# Side-chain replacements at the interface of a nanobody and a response regulator domain

The target was a response regulatory domain-containing protein from Pseudomonadota.

Target sequence: MGQFQLSSPTLVLVVEDDPILMMAMVEFVENAGCEPVEAYTVREAIEILETRTDIRTVFTDLDMRGSTAGMQMAVTIRDRWPPIELVMISSQPWDASQIPARGVVLGKPFDRRRIVAAIRKFAV

Starting nanobody, numbered sequentially along the chain: QLQLVESGGGLVQAGGSLRLSCTASGSAFIMGWFRQGPGKEREFVAVILPESGRTYYVDSVKGRFTISRDNAKNTLYLQMNSLKSEDTAVYYCAAQRLFSNEFDYWGKGTRVTVSS

Folding the sequences together gives this model.
Amino acid sequence: MGQFQLSSPTLVLVVEDDPILMMAMVEFVENAGCEPVEAYTVREAIEILETRTDIRTVFTDLDMRGSTAGMQMAVTIRDRWPPIELVMISSQPWDASQIPARGVVLGKPFDRRRIVAAIRKFAV
Amino acid sequence: QLQLVESGGGLVQAGGSLRLSCTASGSAFIMGWFRQGPGKEREFVAVILPESGRTYYVDSVKGRFTISRDNAKNTLYLQMNSLKSEDTAVYYCAAQRLFSNEFDYWGKGTRVTVSS
Repeated sequence: MGQFQLSSPTLVLVVEDDPILMMAMVEFVENAGCEPVEAYTVREAIEILETRTDIRTVFTDLDMRGSTAGMQMAVTIRDRWPPIELVMISSQPWDASQIPARGVVLGKPFDRRRIVAAIRKFAV
Repeated sequence: QLQLVESGGGLVQAGGSLRLSCTASGSAFIMGWFRQGPGKEREFVAVILPESGRTYYVDSVKGRFTISRDNAKNTLYLQMNSLKSEDTAVYYCAAQRLFSNEFDYWGKGTRVTVSS
């Protein structure tokens, strides 16, 4: 039969150390029409990015374990993989100079539709 | 302001069943059950997501407890089967705002006592 177009799934790396929040974040990625790739630690996330070239978007919680680990990871990703877009969740305000410029930081009030839309914008 | 009211607790013999209910005054994102046994810290039991109905359970209750939710009635349920004495606790309904690192809303609890 004639030619048809297949698109590769759009992959979004999801980084979250809390399994309950990971479950919710995976659902947002799926609702955006994307395929989640899960990483529960910063080390796991970096290892995935070192071995994969088909990830263009990272969805992460900057408040992981109540520490600066999420922000440190975001800076590392920006430095090592500058084309990657970051969709970042934060419950606290961050100085714009501290945050990598590529992507978006989503803060309070959190809204499911806004989060899904942000993922679509940067992944599709 | 979201209000959560539990019901269904009571005294039951080991091996028995109870169904807990929690009525919410409005909708919430993540809802779940926690429990606090005598002299113990409050511990997670189960959660359920509103749209997909995905669930997550602590290992000690898997296969025995089933969480469910009726979104039209804003009601959360916990079906507890094959109850054991270690399930004795005050059971709390809880709700979490999106991306909070903690559950923000709590009921007053309902007591479950499992006799041997």

All structures and outcomes described here were computed, and none came from measurement.

## Contacts along the target's helical face

Trial 1 introduced F29->H/V47->I/P50->Y into the binder, and the model suggested lower affinity than before. Binder F29 had rested against target A24, F28 and R112, and binder V47 against target I20, while binder P50 only grazed target R112. The variant could not be placed reliably. A polar histidine may have suited the largely hydrophobic patch poorly, but the three effects were not separable. The starting sequence remained the working design.

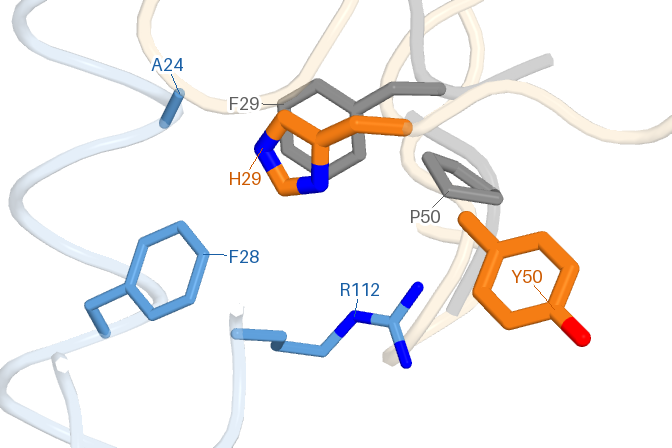
F29->H and P50->Y near target A24, F28 and R112, with old side chains in gray, new ones in orange and target residues in blue. Dashes in these pictures mark polar contacts in a single prediction; a bond that most other predictions lack is treated as absent in the text.

Trial 2 set V47->M/L49->W/R54->I against the working design, and predicted binding was far inferior. Binder L49 had lain against target M23, A24 and E27, and binder R54 had touched target M23 while forming a salt bridge with E30. No dependable structure emerged. Isoleucine cannot form that bridge, and tryptophan may have been too bulky against the helix. The replacements were discarded.

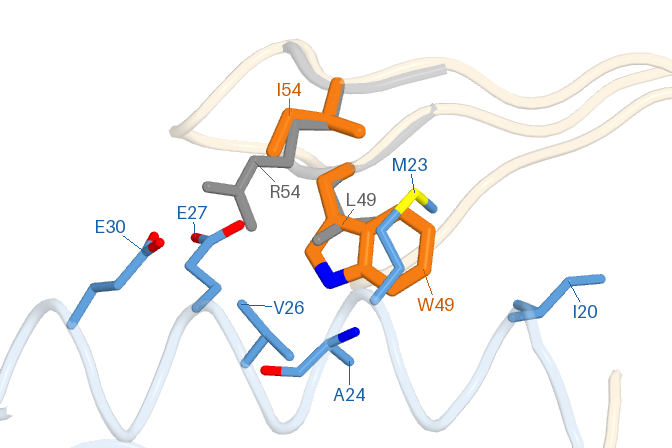
L49->W and R54->I, overlaid on the earlier design's pose, near target M23, A24, E27 and E30.

With F29->L/L98->V/N101->S introduced in trial 3, computed affinity rose. Binder L29 retained only target F28, and binder V98 only target F110, where leucine had also reached F28, D111, R112 and I115. Binder position 101 went from brushing target D61 and D63 to brushing L21. Contact with target A24 was gained by binder F99 and lost by binder L49. These mostly reduced contacts did not explain the gain. The variant became the working design.

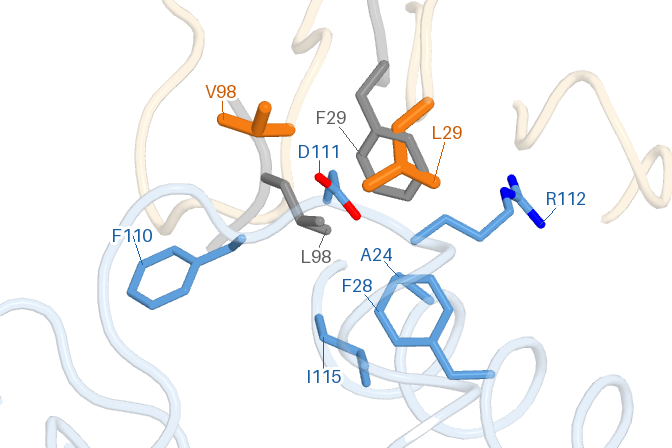
L98->V and F29->L near target A24, F28, F110 and R112.

In trial 4, L29->T/V47->Y/R54->H was expected to leave the nanobody much less able to bind, and it was dropped. The variant's placement was uncertain. Plausibly, threonine covered target F28 less well than leucine, tyrosine crowded target I20 where valine had fitted, and the shorter, mostly neutral histidine could not maintain the salt bridge to target E30.

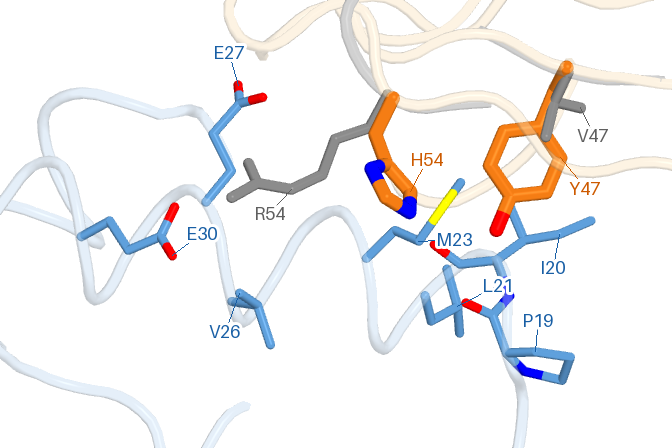
R54->H and V47->Y, overlaid on the earlier design's pose, near target I20, M23 and E30.

## The hydrophobic patch around target F110 and the flanking charges

By the calculations, L49->N/F99->L/S101->M in trial 5 appeared to compromise binding. Binder F99 had nestled among target L21, A24, M25, F28, I89 and F110, with a backbone-to-backbone hydrogen bond to F110. Leucine lost that bond and reached only L21, F28 and F110. Binder N49 gained a hydrogen bond to target E27 as binder S52 lost its own, and binder E51 lost its salt bridge to target R112. New contacts, including those of binder M101 with target L21 and K108, apparently did not compensate, and the variant was set aside.

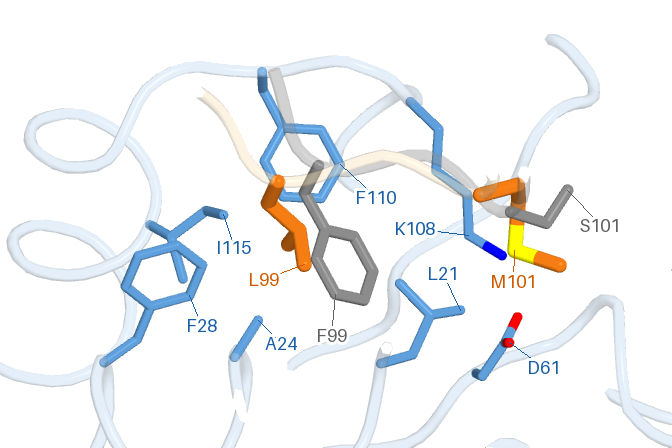
F99->L and S101->M near target L21, F28, K108 and F110.

For L49->V/R54->Y/F99->Y in trial 6, the model suggested much lower affinity, and the working design stood. Without a trustworthy complex, the cause could only be inferred. Valine shortened the side chain facing target M23 and E27, binder Y54 lacked the charge to pair with target E30, and binder Y99 brought a hydroxyl to a nonpolar site.

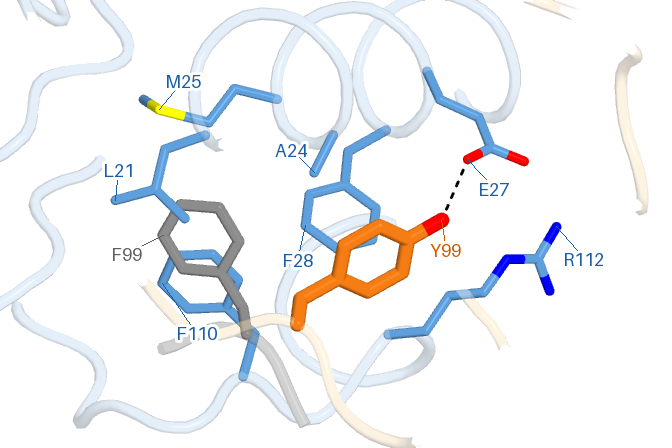
F99->Y among target L21, A24, M25, F28 and F110.

Trial 7 compared S52->T/F99->I with the working design, and modelled binding was inferior. Binder T52 touched target E27 without serine's hydrogen bond. Binder I99 kept only target F28 and F110 and lost the backbone bond, suggesting that a short, branched side chain could not fill the space occupied by the ring. Neither replacement was kept.

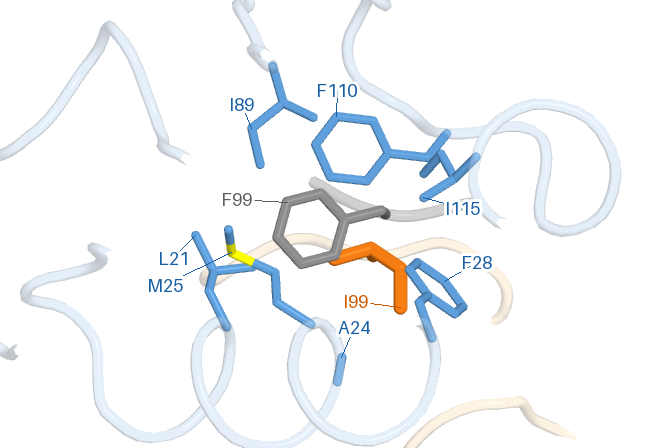
F99->I among target L21, M25, F28, I89 and F110.

With S52->G/S100->D/S101->D introduced in trial 8, predicted affinity fell sharply, and the variant was discarded. Its position on the target was unresolved. Glycine removed the hydroxyl available to target E27. Binder S100 and S101 had only skimmed target L21, but aspartates there may have been repelled by the nearby target D61 and D63.

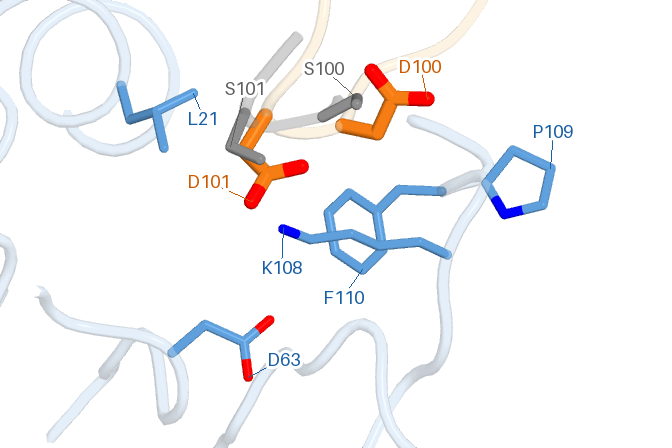
S100->D and S101->D near target L21, D63 and K108.

In trial 9, E51->H/R54->W was predicted to leave the binder far less able to engage the target. Binder E51, although close to the like charge of target E27, had formed a hydrogen bond with target N31 and a salt bridge with R112. No reliable arrangement was found, possibly because both this bridge and that between binder R54 and target E30 were lost. The working design was unchanged.

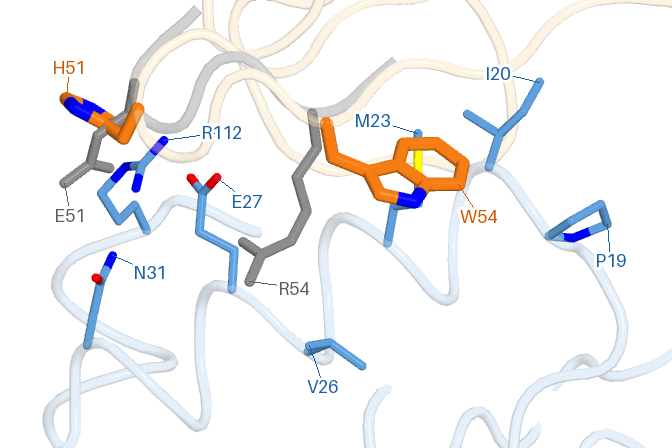
R54->W and E51->H, overlaid on the earlier design's pose, near target M23, E27, N31 and R112.

## The target's acidic residues D61 and D63 and the helix end at P19

In the predictions for trial 10, V98->F/S100->R appeared to boost binding. Where serine had scarcely met target L21, binder R100 lay against target L21, D63 and F110 and formed salt bridges with D61 and D63. Binder F98 gave up valine's contact with target F110 and found no consistent partner. Charge pairing was the likelier explanation, although it was not tested alone. Both replacements entered the working design.

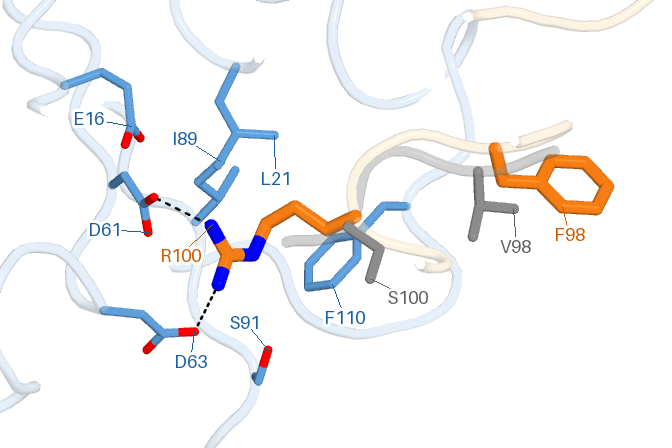
S100->R and V98->F near target L21, D61, D63 and F110.

The model suggested that L29->T/T55->R/Y56->A, in trial 11, left affinity much lower than before. Binder T29 only grazed target F28, which leucine had covered, and binder A56 gave up tyrosine's close fit against target P19 and M23. Binder position 55 stayed marginal to target M23 with either side chain. Reduced hydrophobic contact at both sites probably contributed, and the variant was dropped.

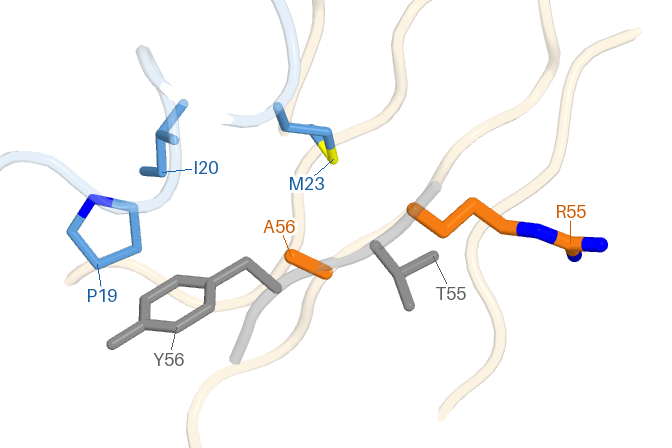
Y56->A and T55->R near target P19, I20 and M23.

Trial 12 set Q96->E/F99->Y/R100->S against the working design, and computed binding was far inferior. Binder Y99 formed a hydrogen bond with target D61 but lost A24, M25 and F28, as though the hydroxyl had drawn the ring off the helix. Binder S100 lacked arginine's salt bridges, and binder position 96 had no stable partner before or after. Nothing was carried forward.

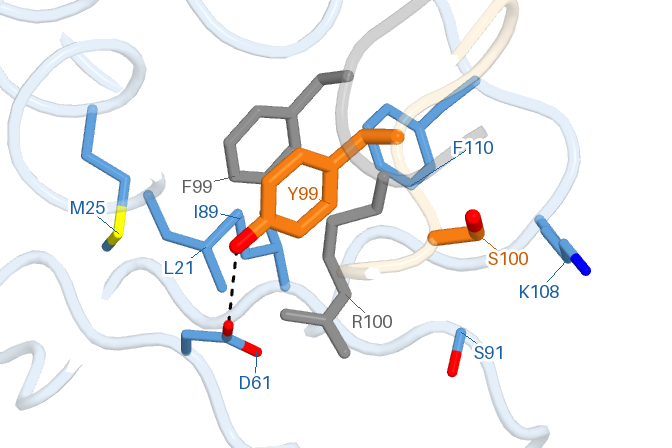
F99->Y and R100->S near target M25, D61, I89 and K108.

## Target L21 and the polar site at D63, S91 and K108

With Q96->M/R100->S/S101->N introduced in trial 13, predicted affinity rose substantially, and the variant became the working design. Binder positions 96 and 101 had lacked persistent contacts. Now M96 lay against target L21, and N101 formed hydrogen bonds with target D63, S91 and K108, as suits an amide that both donates and accepts. Binder F98 also engaged target F110 and D111, and binder F99 reached target K108. These gains seemingly outweighed the lost salt bridges. Because trial 12 shared R100->S, the opposite outcomes depended on the accompanying replacements.

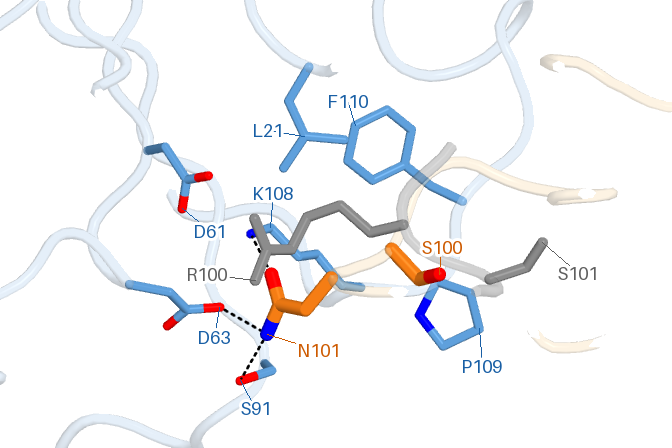
R100->S and S101->N near target D61, D63, S91 and K108.

In trial 14, Y56->I/N101->Y was expected to leave the nanobody less able to bind, and it was not retained. Binder I56 still met target P19 and M23. Binder Y101 spread across a broader surface, including target L21 and F110, and formed hydrogen bonds with target D61 and the backbone of I89 and S90, but lost asparagine's bonds. The contacts did not clearly explain the decline, although burying acidic groups beneath a ring may have been costly.

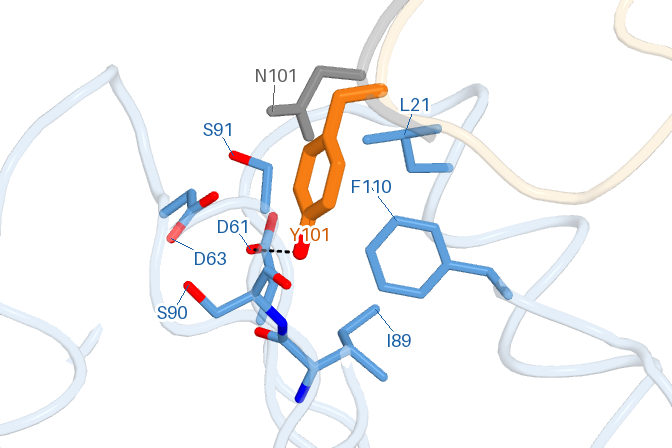
N101->Y near target D61, D63, I89, S90 and S91.

By the calculations, M96->V/F99->Y in trial 15 appeared to compromise binding severely. The shorter binder V96 no longer held target L21. Binder Y99 preserved the backbone bond and the ring's contacts except target K108, yet binder N101 lost its hydrogen bonds to target D63, S91 and K108. Either replacement may have shifted the loop enough to disturb that network, and both were discarded.

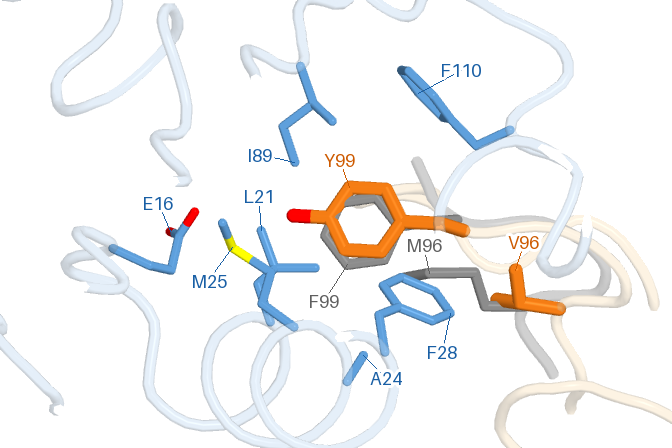
F99->Y and M96->V near target L21, M25, F28 and F110.

## The target's edge from P109 to R112

For F98->L/N101->S in trial 16, the model suggested lower affinity, and the working design stood. Binder L98 kept target F110 and D111 and added P109. Binder S101 bonded to target K108 but no longer to D63 or S91. Its shorter reach was a plausible cause. The same replacement had accompanied a gain in trial 3, but asparagine had made no such bonds in the starting design.

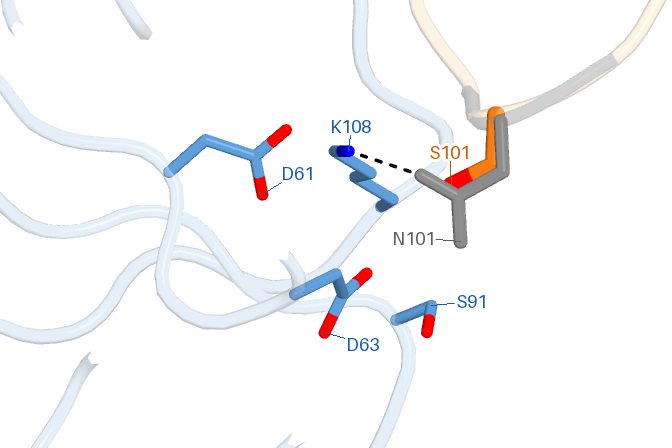
N101->S near target D61, D63, S91 and K108.

Trial 17 compared E51->D/F98->G/E102->Q with the working design, and predicted binding was inferior. Binder D51 added a salt bridge to glutamate's contact with target R112, but sat near the negative target E27. Binder G98 lost the ring's fit against target F110 and D111 and may have loosened the loop. Binder position 102 had no lasting contact in either form. The variant was not adopted.

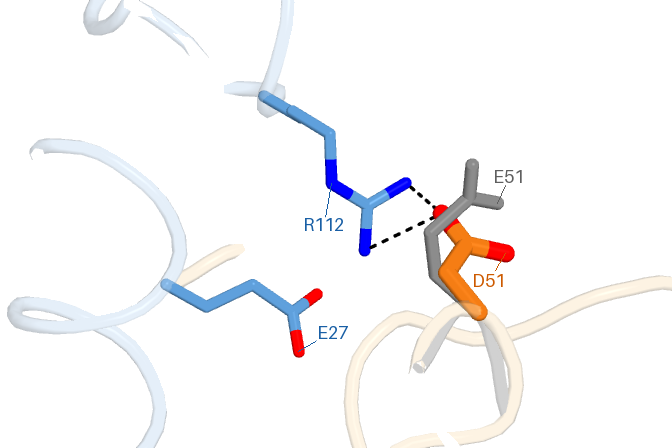
E51->D near target E27 and R112.

## The interface as a whole

The best design came from trial 13 and was predicted to bind far better than the start, with a confidently modelled interface. Its net replacements were F29->L/Q96->M/L98->F, since positions 100 and 101 had returned to their original residues.

Final sequence: QLQLVESGGGLVQAGGSLRLSCTASGSALIMGWFRQGPGKEREFVAVILPESGRTYYVDSVKGRFTISRDNAKNTLYLQMNSLKSEDTAVYYCAAMRFFSNEFDYWGKGTRVTVSS

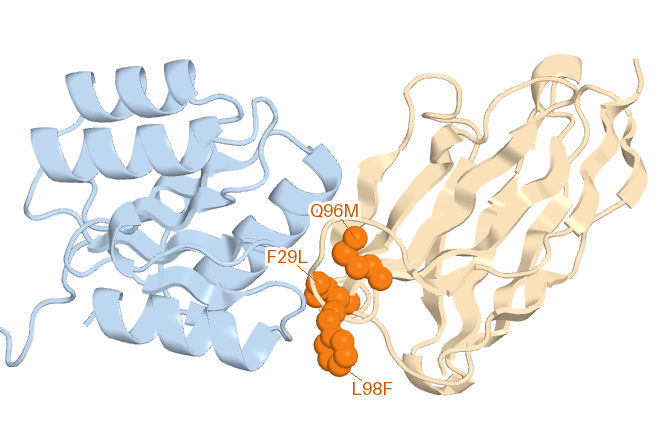
The final complex, with the target in pale blue, the binder in pale orange and side chains that differ from the start as orange spheres.

The predictions favored a hydrophobic center with well-matched polar edges, although no replacement was tested alone. Phenylalanine at binder position 99 spanned the patch between the target's helix, I89 and F110. It was supported by a long nonpolar methionine at binder 96 on target L21, a ring at binder 98 on target F110 and D111, and an asparagine at binder 101 bonding to target D63, S91 and K108.

Along the helix, the predictions favored nonpolar or aromatic side chains at binder L29, I30, F44, V47, L49 and Y56, with the hydroxyl of binder S52 facing target E27 and the positive charge of binder R54 pairing with target E27 and E30. They disfavored every combination that replaced binder V47, L49, E51, S52, R54, Y56 or F99, even with a residue as similar as tyrosine for phenylalanine, as well as those that put acidic side chains at binder positions 96, 100 or 101.